Redesigning a minibinder against a sensor histidine kinase

The target was a sensor histidine kinase from Selenomonadaceae.

Target sequence: DEEEVVYRVVQEGITNANRHGHAERQTITITVEQGKIYLLLYDDGEGAPVDAHGRVKEGFGLKHMKVRVGLLHGSVDYESGQAIGTRGFSLNVIIPERKDAEDFERKDR

Starting binder sequence: PPLAEAVSVIQERIRRFFAVVRRRLEEEAEEYEEEEEEEEEDGDVRVRTRTFVVGGIRITERTIRNKKGALTLIFDIFWGQ

The two are predicted to dock like this:
């Protein structure tokens, strides 16, 4: 569900900032408005490696994240500072409000 | 290790945030009753800040409610490198 995707995105972003980036600072922002989830991560590390076209070389974690978000009809956008010769990595995930509300988890209140 | 512990703390705070989202009317009403100053027209933003230190890693949490009812959770993580 949506919350588990948020958990995974945050876990992946934290791990990448520490392991790849030598980041000194990272910011994680989660906004919920009218059922939509906006998730923004930024770290000031070295950023993800890019190919000759300046596109992020996606590792297993980013690919898996895109699949999970895509199942929720959301979007994943990211940019690496390496694409423009600077530091940083940003990740923007949007998960739209649920179109079908057939869940049974709505129990007592 | 400090990284795994930091992840665990942040995930628990996110879990609590989503619990608030699901029950927001109750908890927001209690919070507003405590501080129901008089909402201005626009721009009424309420912020609560907490700080956690985990193995030398400093994490500042902010919970924000804006005038349109959006709930925002922000972590600033200072890795100390």
């Amino acid at each position: 569900d949506e919350e588990e995707v948020v958990y995974r995105v945050v876990q992946e972003g934290i791990t990448n900032a520490n392991r790849h980036g030598h980041a000194e600072r990272q910011t994680i922002t989660i906004t919920v408005e009218q059922g939509k989830i906006y998730l923004l991560l930024y770290d000031d590390g070295e950023g993800a490696p890019v190919d000759a076209h300046g596109r992020v070389k996606e590792g297993f974690g980013l690919k898996h994240m895109k699949v999970r978000v895509g199942l929720l009809h959301g979007s994943v956008d990211y940019e690496s500072g390496q694409a423009i010769g600077t530091r940083g990595f940003s990740l923007n995930v949007i998960i739209p409000e649920r179109k079908d509300a057939e869940d049974f988890e709505r129990k007592d209140r | 290790p400090p990284l795994a512990e930091a992840v665990s703390v942040i995930q628990e705070r996110i879990r609590r945030f989503f619990a608030v989202v699901r029950r927001r009317l109750e908890e927001e009403a209690e919070e507003y009753e405590e501080e129901e100053e008089e909402e201005e027209e626009d721009g009424d933003v309420r912020v609560r800040t907490r700080t956690f230190v985990v193995g030398g890693i400093r994490i500042t949490e902010r919970t924000i409610r804006n005038k349109k009812g959006a709930l925002t959770l922000i972590f600033d993580i200072f890795w100390g490198q």

All structures and changes in binding described here were predicted by computation, and none was measured.

Trial 1. The binder replacements Arg15 to Ser, Gly69 to Tyr, Ile74 to Thr and Ile77 to Leu were computed to be unfavorable, so the starting design remained the reference, the best so far. Ser15 gained a hydrogen bond to target Tyr7, but position 74 loosened against target Thr29 and binder Leu73 stopped packing against target Ile30. The lost packing may have outweighed the new bond.

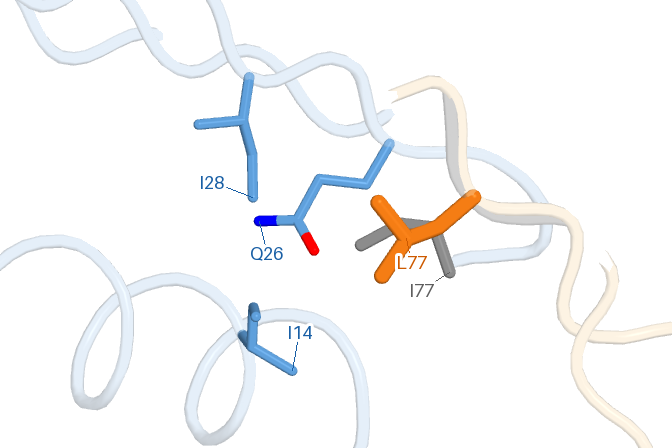
Ile77 to Leu, with the old side chain gray, the new one orange and target Ile14, Gln26 and Ile28 blue. Each close-up shows one of several predicted models, with close polar atoms joined by dashes; a bond that most other predictions lack is treated as absent in the text.

Trial 2. Leu25 to Arg and Trp79 to Tyr came out ahead in the prediction, giving a new reference. Position 25 made no lasting target contact, which points to the other loop replacement without isolating it. Tyr79 kept most of tryptophan's packing and added a hydrogen bond to target Gln26, a plausible fit for a partly polar patch.

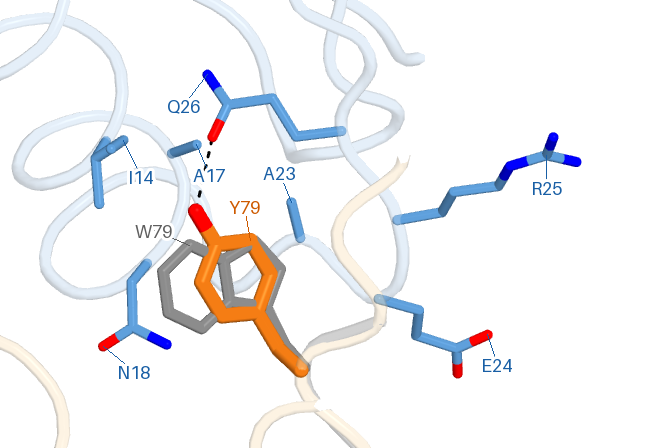
Trp79 to Tyr among target Ile14, Asn18, Ala23, Glu24 and Gln26.

Trial 3. Gly69 to Arg and Phe78 to Ile were predicted to be harmful. The contacts did not show why: position 69 still only grazed target Val32, and position 78 still lay against target Arg25.

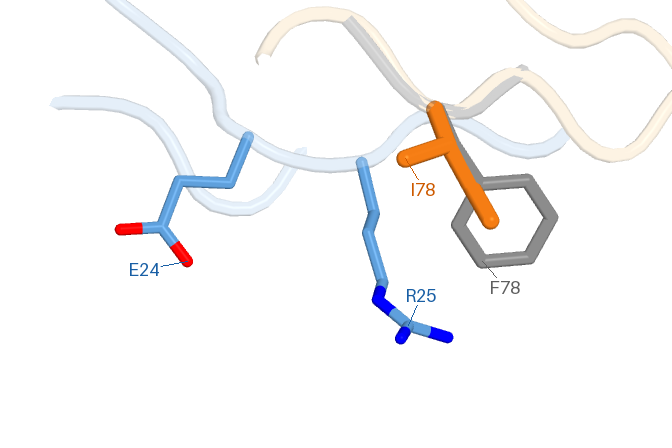
Phe78 to Ile beside target Glu24 and Arg25.

Trial 4. With Leu3 to Phe, Val7 to Thr, Val21 to Glu and Ala70 to Gln, the design was less likely to bind, by the model. In the binder's first helix, Leu3 had reached target Ile14, Asn18 and Arg19, whereas Phe3 kept only Asn18. Thr7 and Glu21 put polar groups against the nonpolar target Ile14 and Val32, perhaps costing more than Gln70 gained by hydrogen bonding to target Glu33.

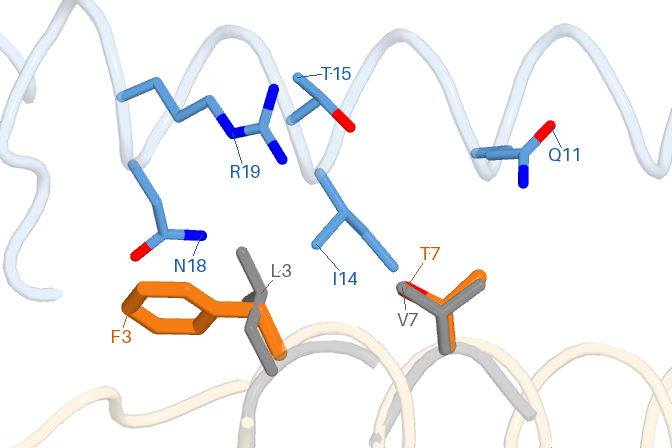
Leu3 to Phe and Val7 to Thr near target Gln11, Ile14, Asn18 and Arg19.

Trial 5. Ile74 to Leu and Ile77 to Val were predicted to be harmless but no improvement, and the reference stood. Leu74 only brushed target Thr29, and the smaller Val77 traded packing against target Ile14 and Ile28 for Gln26. Its backbone hydrogen bond to that glutamine survived, which may have been enough.

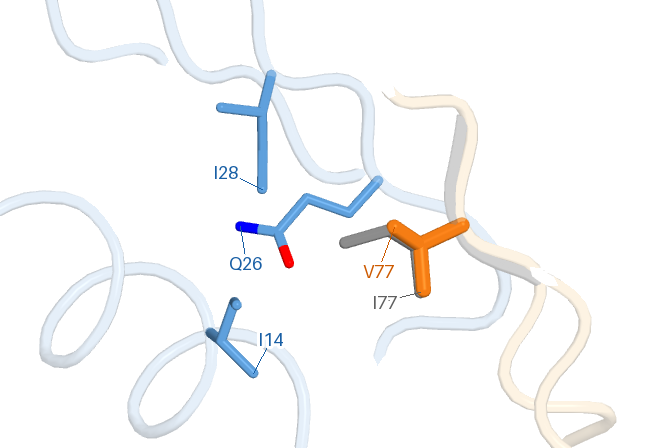
Ile77 to Val near target Ile14, Gln26 and Ile28.

Trial 6. Leu73 to Pro and Tyr79 to Phe came out far behind in the prediction. Pro73 retained a backbone hydrogen bond to target Ile30, but the nearby one between binder Leu71 and target Val32 disappeared. Proline lacks an amide hydrogen and probably disturbed the strand pairing. Phe79, having no hydroxyl, also lost the hydrogen bond to target Gln26.

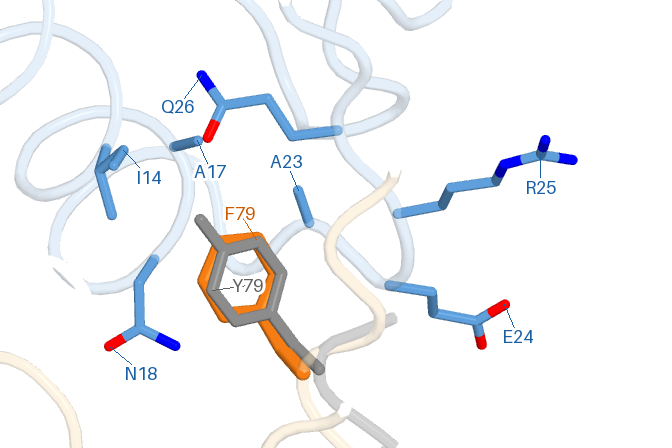
Tyr79 to Phe among target Ile14, Ala17, Asn18, Ala23 and Gln26.

Trial 7. Leu3 to Ala, Ile14 to Arg, Ile77 to Phe and Phe78 to Thr were computed to be strongly unfavorable. Binder Arg14 lost isoleucine's contacts with target Val10 and Ile30, a hydrophobic spot likely to resist a charge. Ala3 reached only target Asn18 and Thr78 let go of target Arg25, so the cost may have been shared.

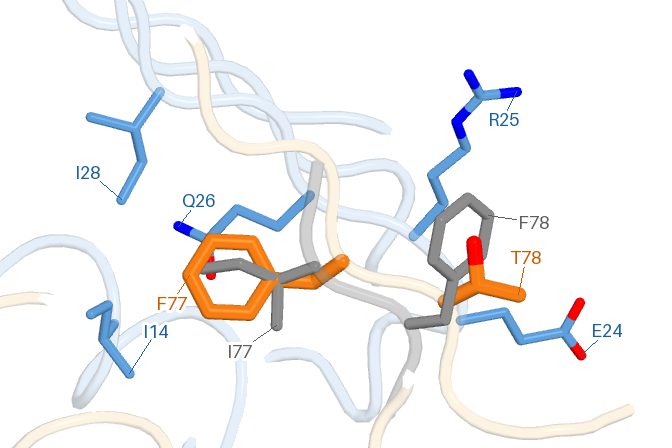
Ile77 to Phe and Phe78 to Thr near target Ile14, Arg25, Gln26 and Ile28.

Trial 8. Ile74 to Ala and Asp76 to Trp came out level with the reference in the prediction and were not kept. Trp76 rested against target Thr27 instead of hydrogen bonding to it, while Ala74 gave up most contact with target Thr29. Neither original side chain appeared essential.

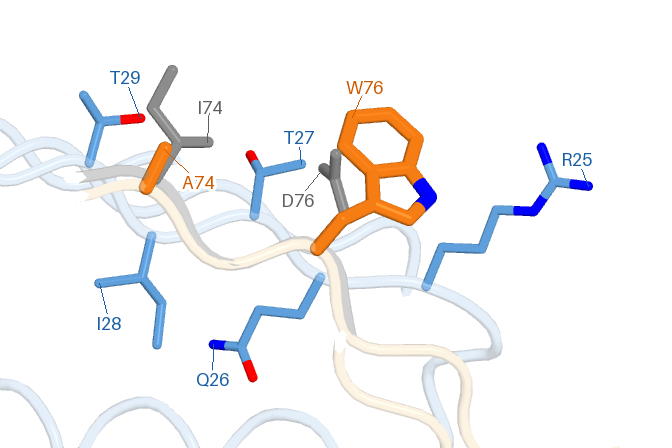
Asp76 to Trp and Ile74 to Ala opposite target Thr27, Ile28 and Thr29.

Trial 9. Arg15 to Phe, Phe17 to Ile, Arg22 to Tyr and Ile74 to Val made binding less likely, by the model. Phe15 settled against target Tyr7, but Ile17 lost touch with target Val32 and Tyr22 could not keep the salt bridge to target Glu3. Losing that charge pair was one plausible cause.

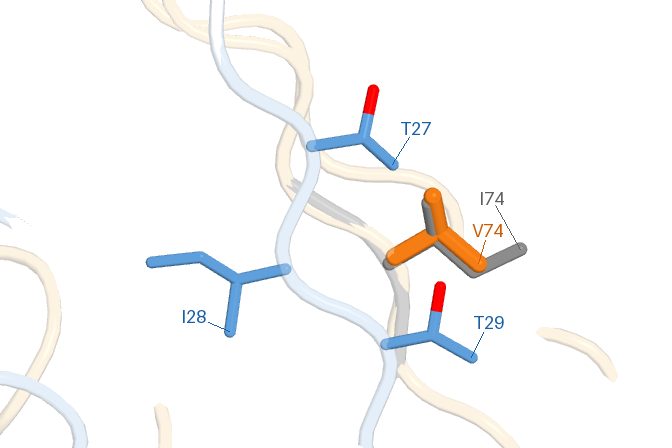
Ile74 to Val opposite target Thr27, Ile28 and Thr29.

Trial 10. Leu73 to Phe and Asp76 to Tyr were predicted to be very harmful. Phe73 kept both the backbone bond and the packing with target Ile30, and Tyr76 lay against target Thr27, as the tolerated Trp76 had. The contacts left the drop unexplained, though a ring may be too bulky at position 73.

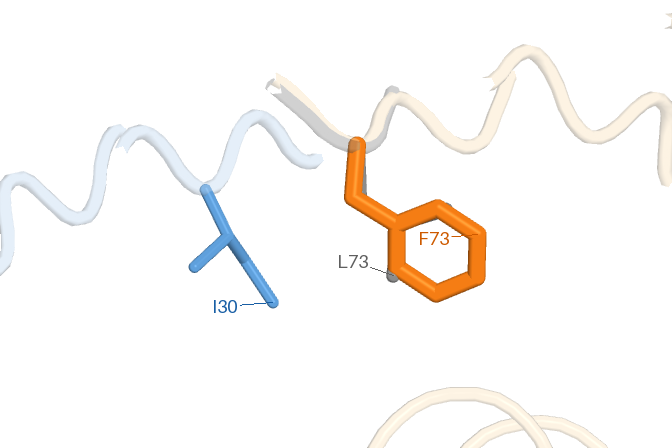
Leu73 to Phe beside target Ile30.

Trial 11. Phe17 to Glu, Ala70 to Thr, Leu71 to Arg and Ile74 to Met were computed to be neutral and were not carried forward. Arg71 held target Val32 through the backbone, as leucine had. Glu17 lost contact with that valine, but binder Phe18 shifted onto it, possibly compensating.

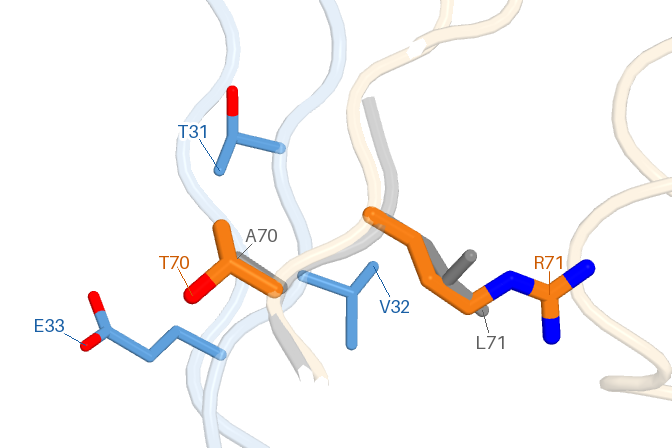
Leu71 to Arg and Ala70 to Thr along target Thr31, Val32 and Glu33.

Trial 12. Leu3 to Met, Val7 to Leu, Asp76 to Glu and Phe78 to Glu left the design about as likely to bind, by the model, so the reference was unchanged. Met3 and Leu7 preserved nonpolar contact with target Ile14. Glu78 formed a salt bridge with target Arg25, perhaps offsetting losses such as the hydrogen bond from position 76 to target Thr27.

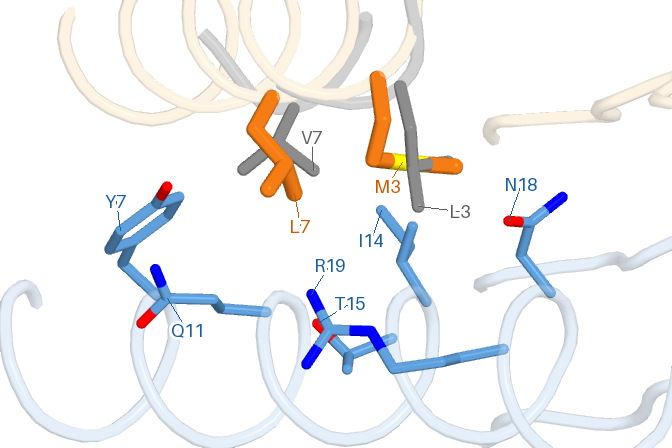
Leu3 to Met and Val7 to Leu near target Gln11, Ile14 and Asn18.

Trial 13. Phe18 to Arg, Thr72 to Ser, Ile77 to Met and Phe78 to Asp came out behind in the prediction. Arg18 made salt bridges to target Glu2 and Glu97, and Asp78 made one to target Arg25. However, Phe18's packing against target Glu3, Val6 and Ile37 was gone, as was binder Arg22's salt bridge. The new charge pairs seemed a poor substitute.

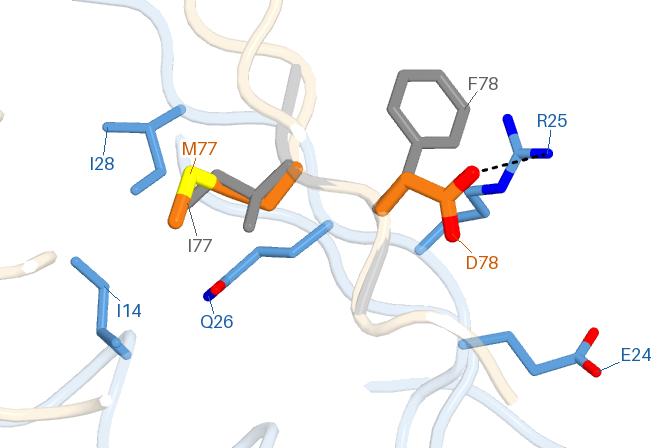
Ile77 to Met and Phe78 to Asp near target Ile14, Arg25, Gln26 and Ile28.

Trial 14. Leu3 to Lys and Phe75 to His were computed to be unfavorable. Lys3 lost leucine's hold on the target helix, and His75 kept its backbone bond to target Ile28 but no longer packed against it. Either loss of nonpolar contact could account for the result.

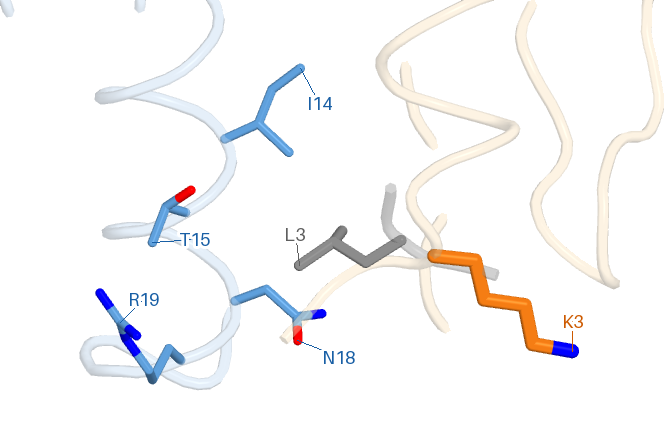
Leu3 to Lys near target Ile14, Asn18 and Arg19.

Trial 15. Arg15 to Gln, Phe18 to Tyr, Leu71 to Ile and Phe78 to Leu were predicted to be harmful. Leu78 no longer leaned on target Arg25. Tyr18 had the same neighbors as phenylalanine, though its hydroxyl may have been poorly suited to target Val6 and Ile37.

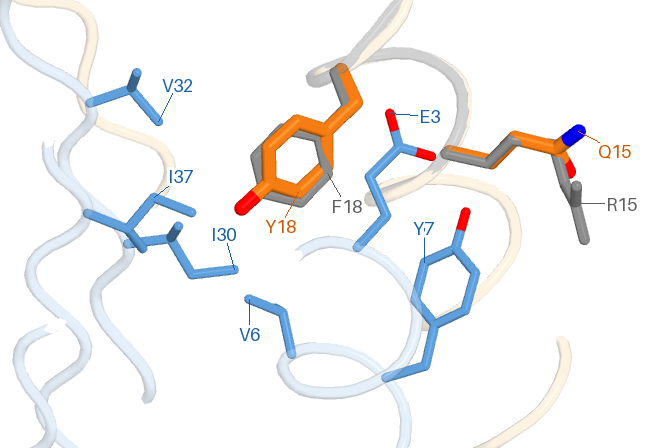
Phe18 to Tyr and Arg15 to Gln near target Glu3, Val6, Tyr7 and Ile37.

Trial 16. Val7 to Leu, Ala70 to Val, Phe78 to Glu and Gly80 to Pro were computed to be favorable, and this design became the reference. The contacts offered no clear reason, since Leu7, Val70 and Glu78 kept their predecessors' partners and Pro80 had no stable one. Leu7 and Glu78 had also appeared in the neutral trial 12, so the gain may have come from Val70 covering more of target Glu33 or from proline stiffening the loop.

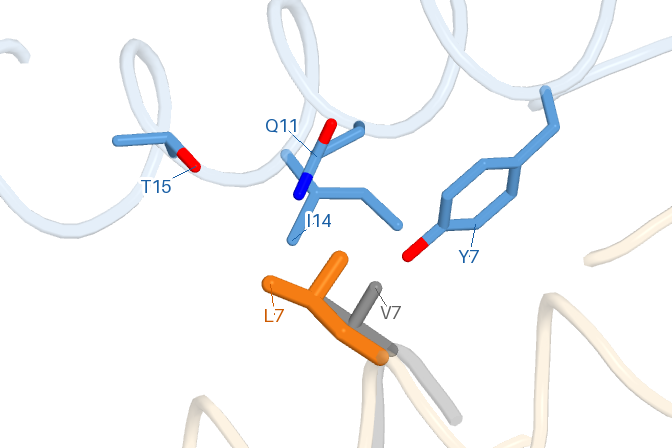
Val7 to Leu near target Tyr7, Gln11, Ile14 and Thr15.

Trial 17. With Leu7 to Tyr, Ile14 to Leu, Leu71 to Asp and Tyr79 to Arg, the design was far less likely to bind, by the model. Arg79 kept only the backbone bond to target Glu24, losing the ring's packing and the hydrogen bond to target Gln26. Binder Leu14 also slid from target Val10 toward Val6. New contacts from binder Tyr7 apparently could not make up the difference.

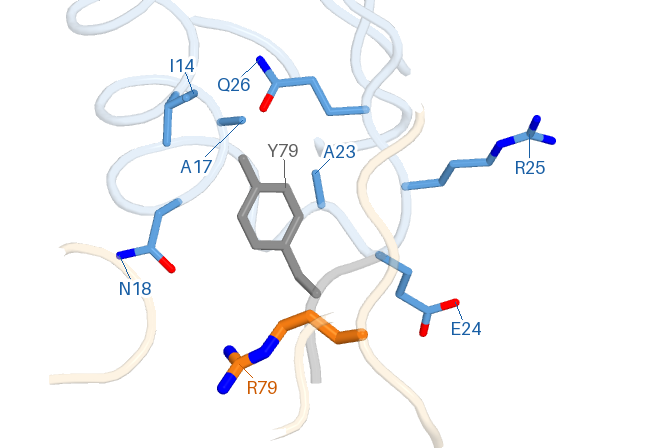
Tyr79 to Arg near target Asn18, Ala23, Glu24 and Gln26.

The best design came from trial 16 and was far ahead of the start in the prediction, with a confidently modelled interface. It carried Leu25 to Arg and Trp79 to Tyr from trial 2, plus Val7 to Leu, Ala70 to Val, Phe78 to Glu and Gly80 to Pro.

Final binder sequence: PPLAEALSVIQERIRRFFAVVRRRREEEAEEYEEEEEEEEEDGDVRVRTRTFVVGGIRITERTIRNKKGVLTLIFDIEYPQ

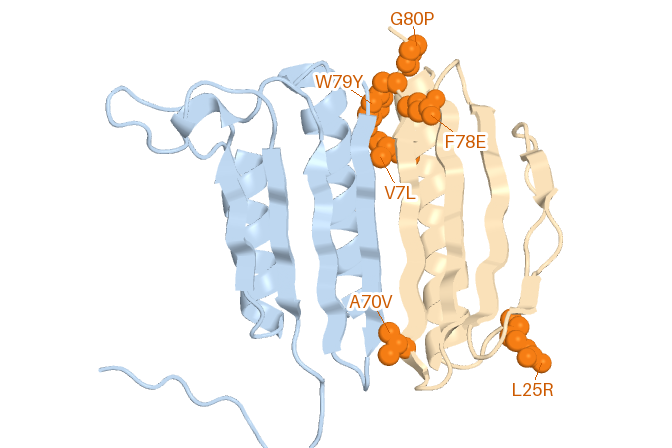
The final complex, with the target pale blue, the binder pale orange and side chains that differ from the start as orange spheres.

The predictions favored a binder strand paired through the backbones of positions 71, 73, 75 and 77 with target Val32, Ile30, Ile28 and Gln26. Leu73, Phe75 and a branched Ile or Val at 77 suited this strand, followed by Phe or Glu at 78 against target Arg25 and a Tyr79 able both to pack and to hydrogen bond. On the binder helix, they favored nonpolar side chains at 3 and 7, Ile14 and Phe18 against the target's hydrophobic surface, and Arg22 opposite target Glu3. Binder positions 17, 70, 71, 74 and 76 accepted varied side chains.

Because replacements always came in groups, advice on any one position is an inference. With that caution, the predictions favored avoiding proline or an aromatic ring at binder position 73, charges at 3, 14 and 18, and Phe or Arg in place of Tyr79.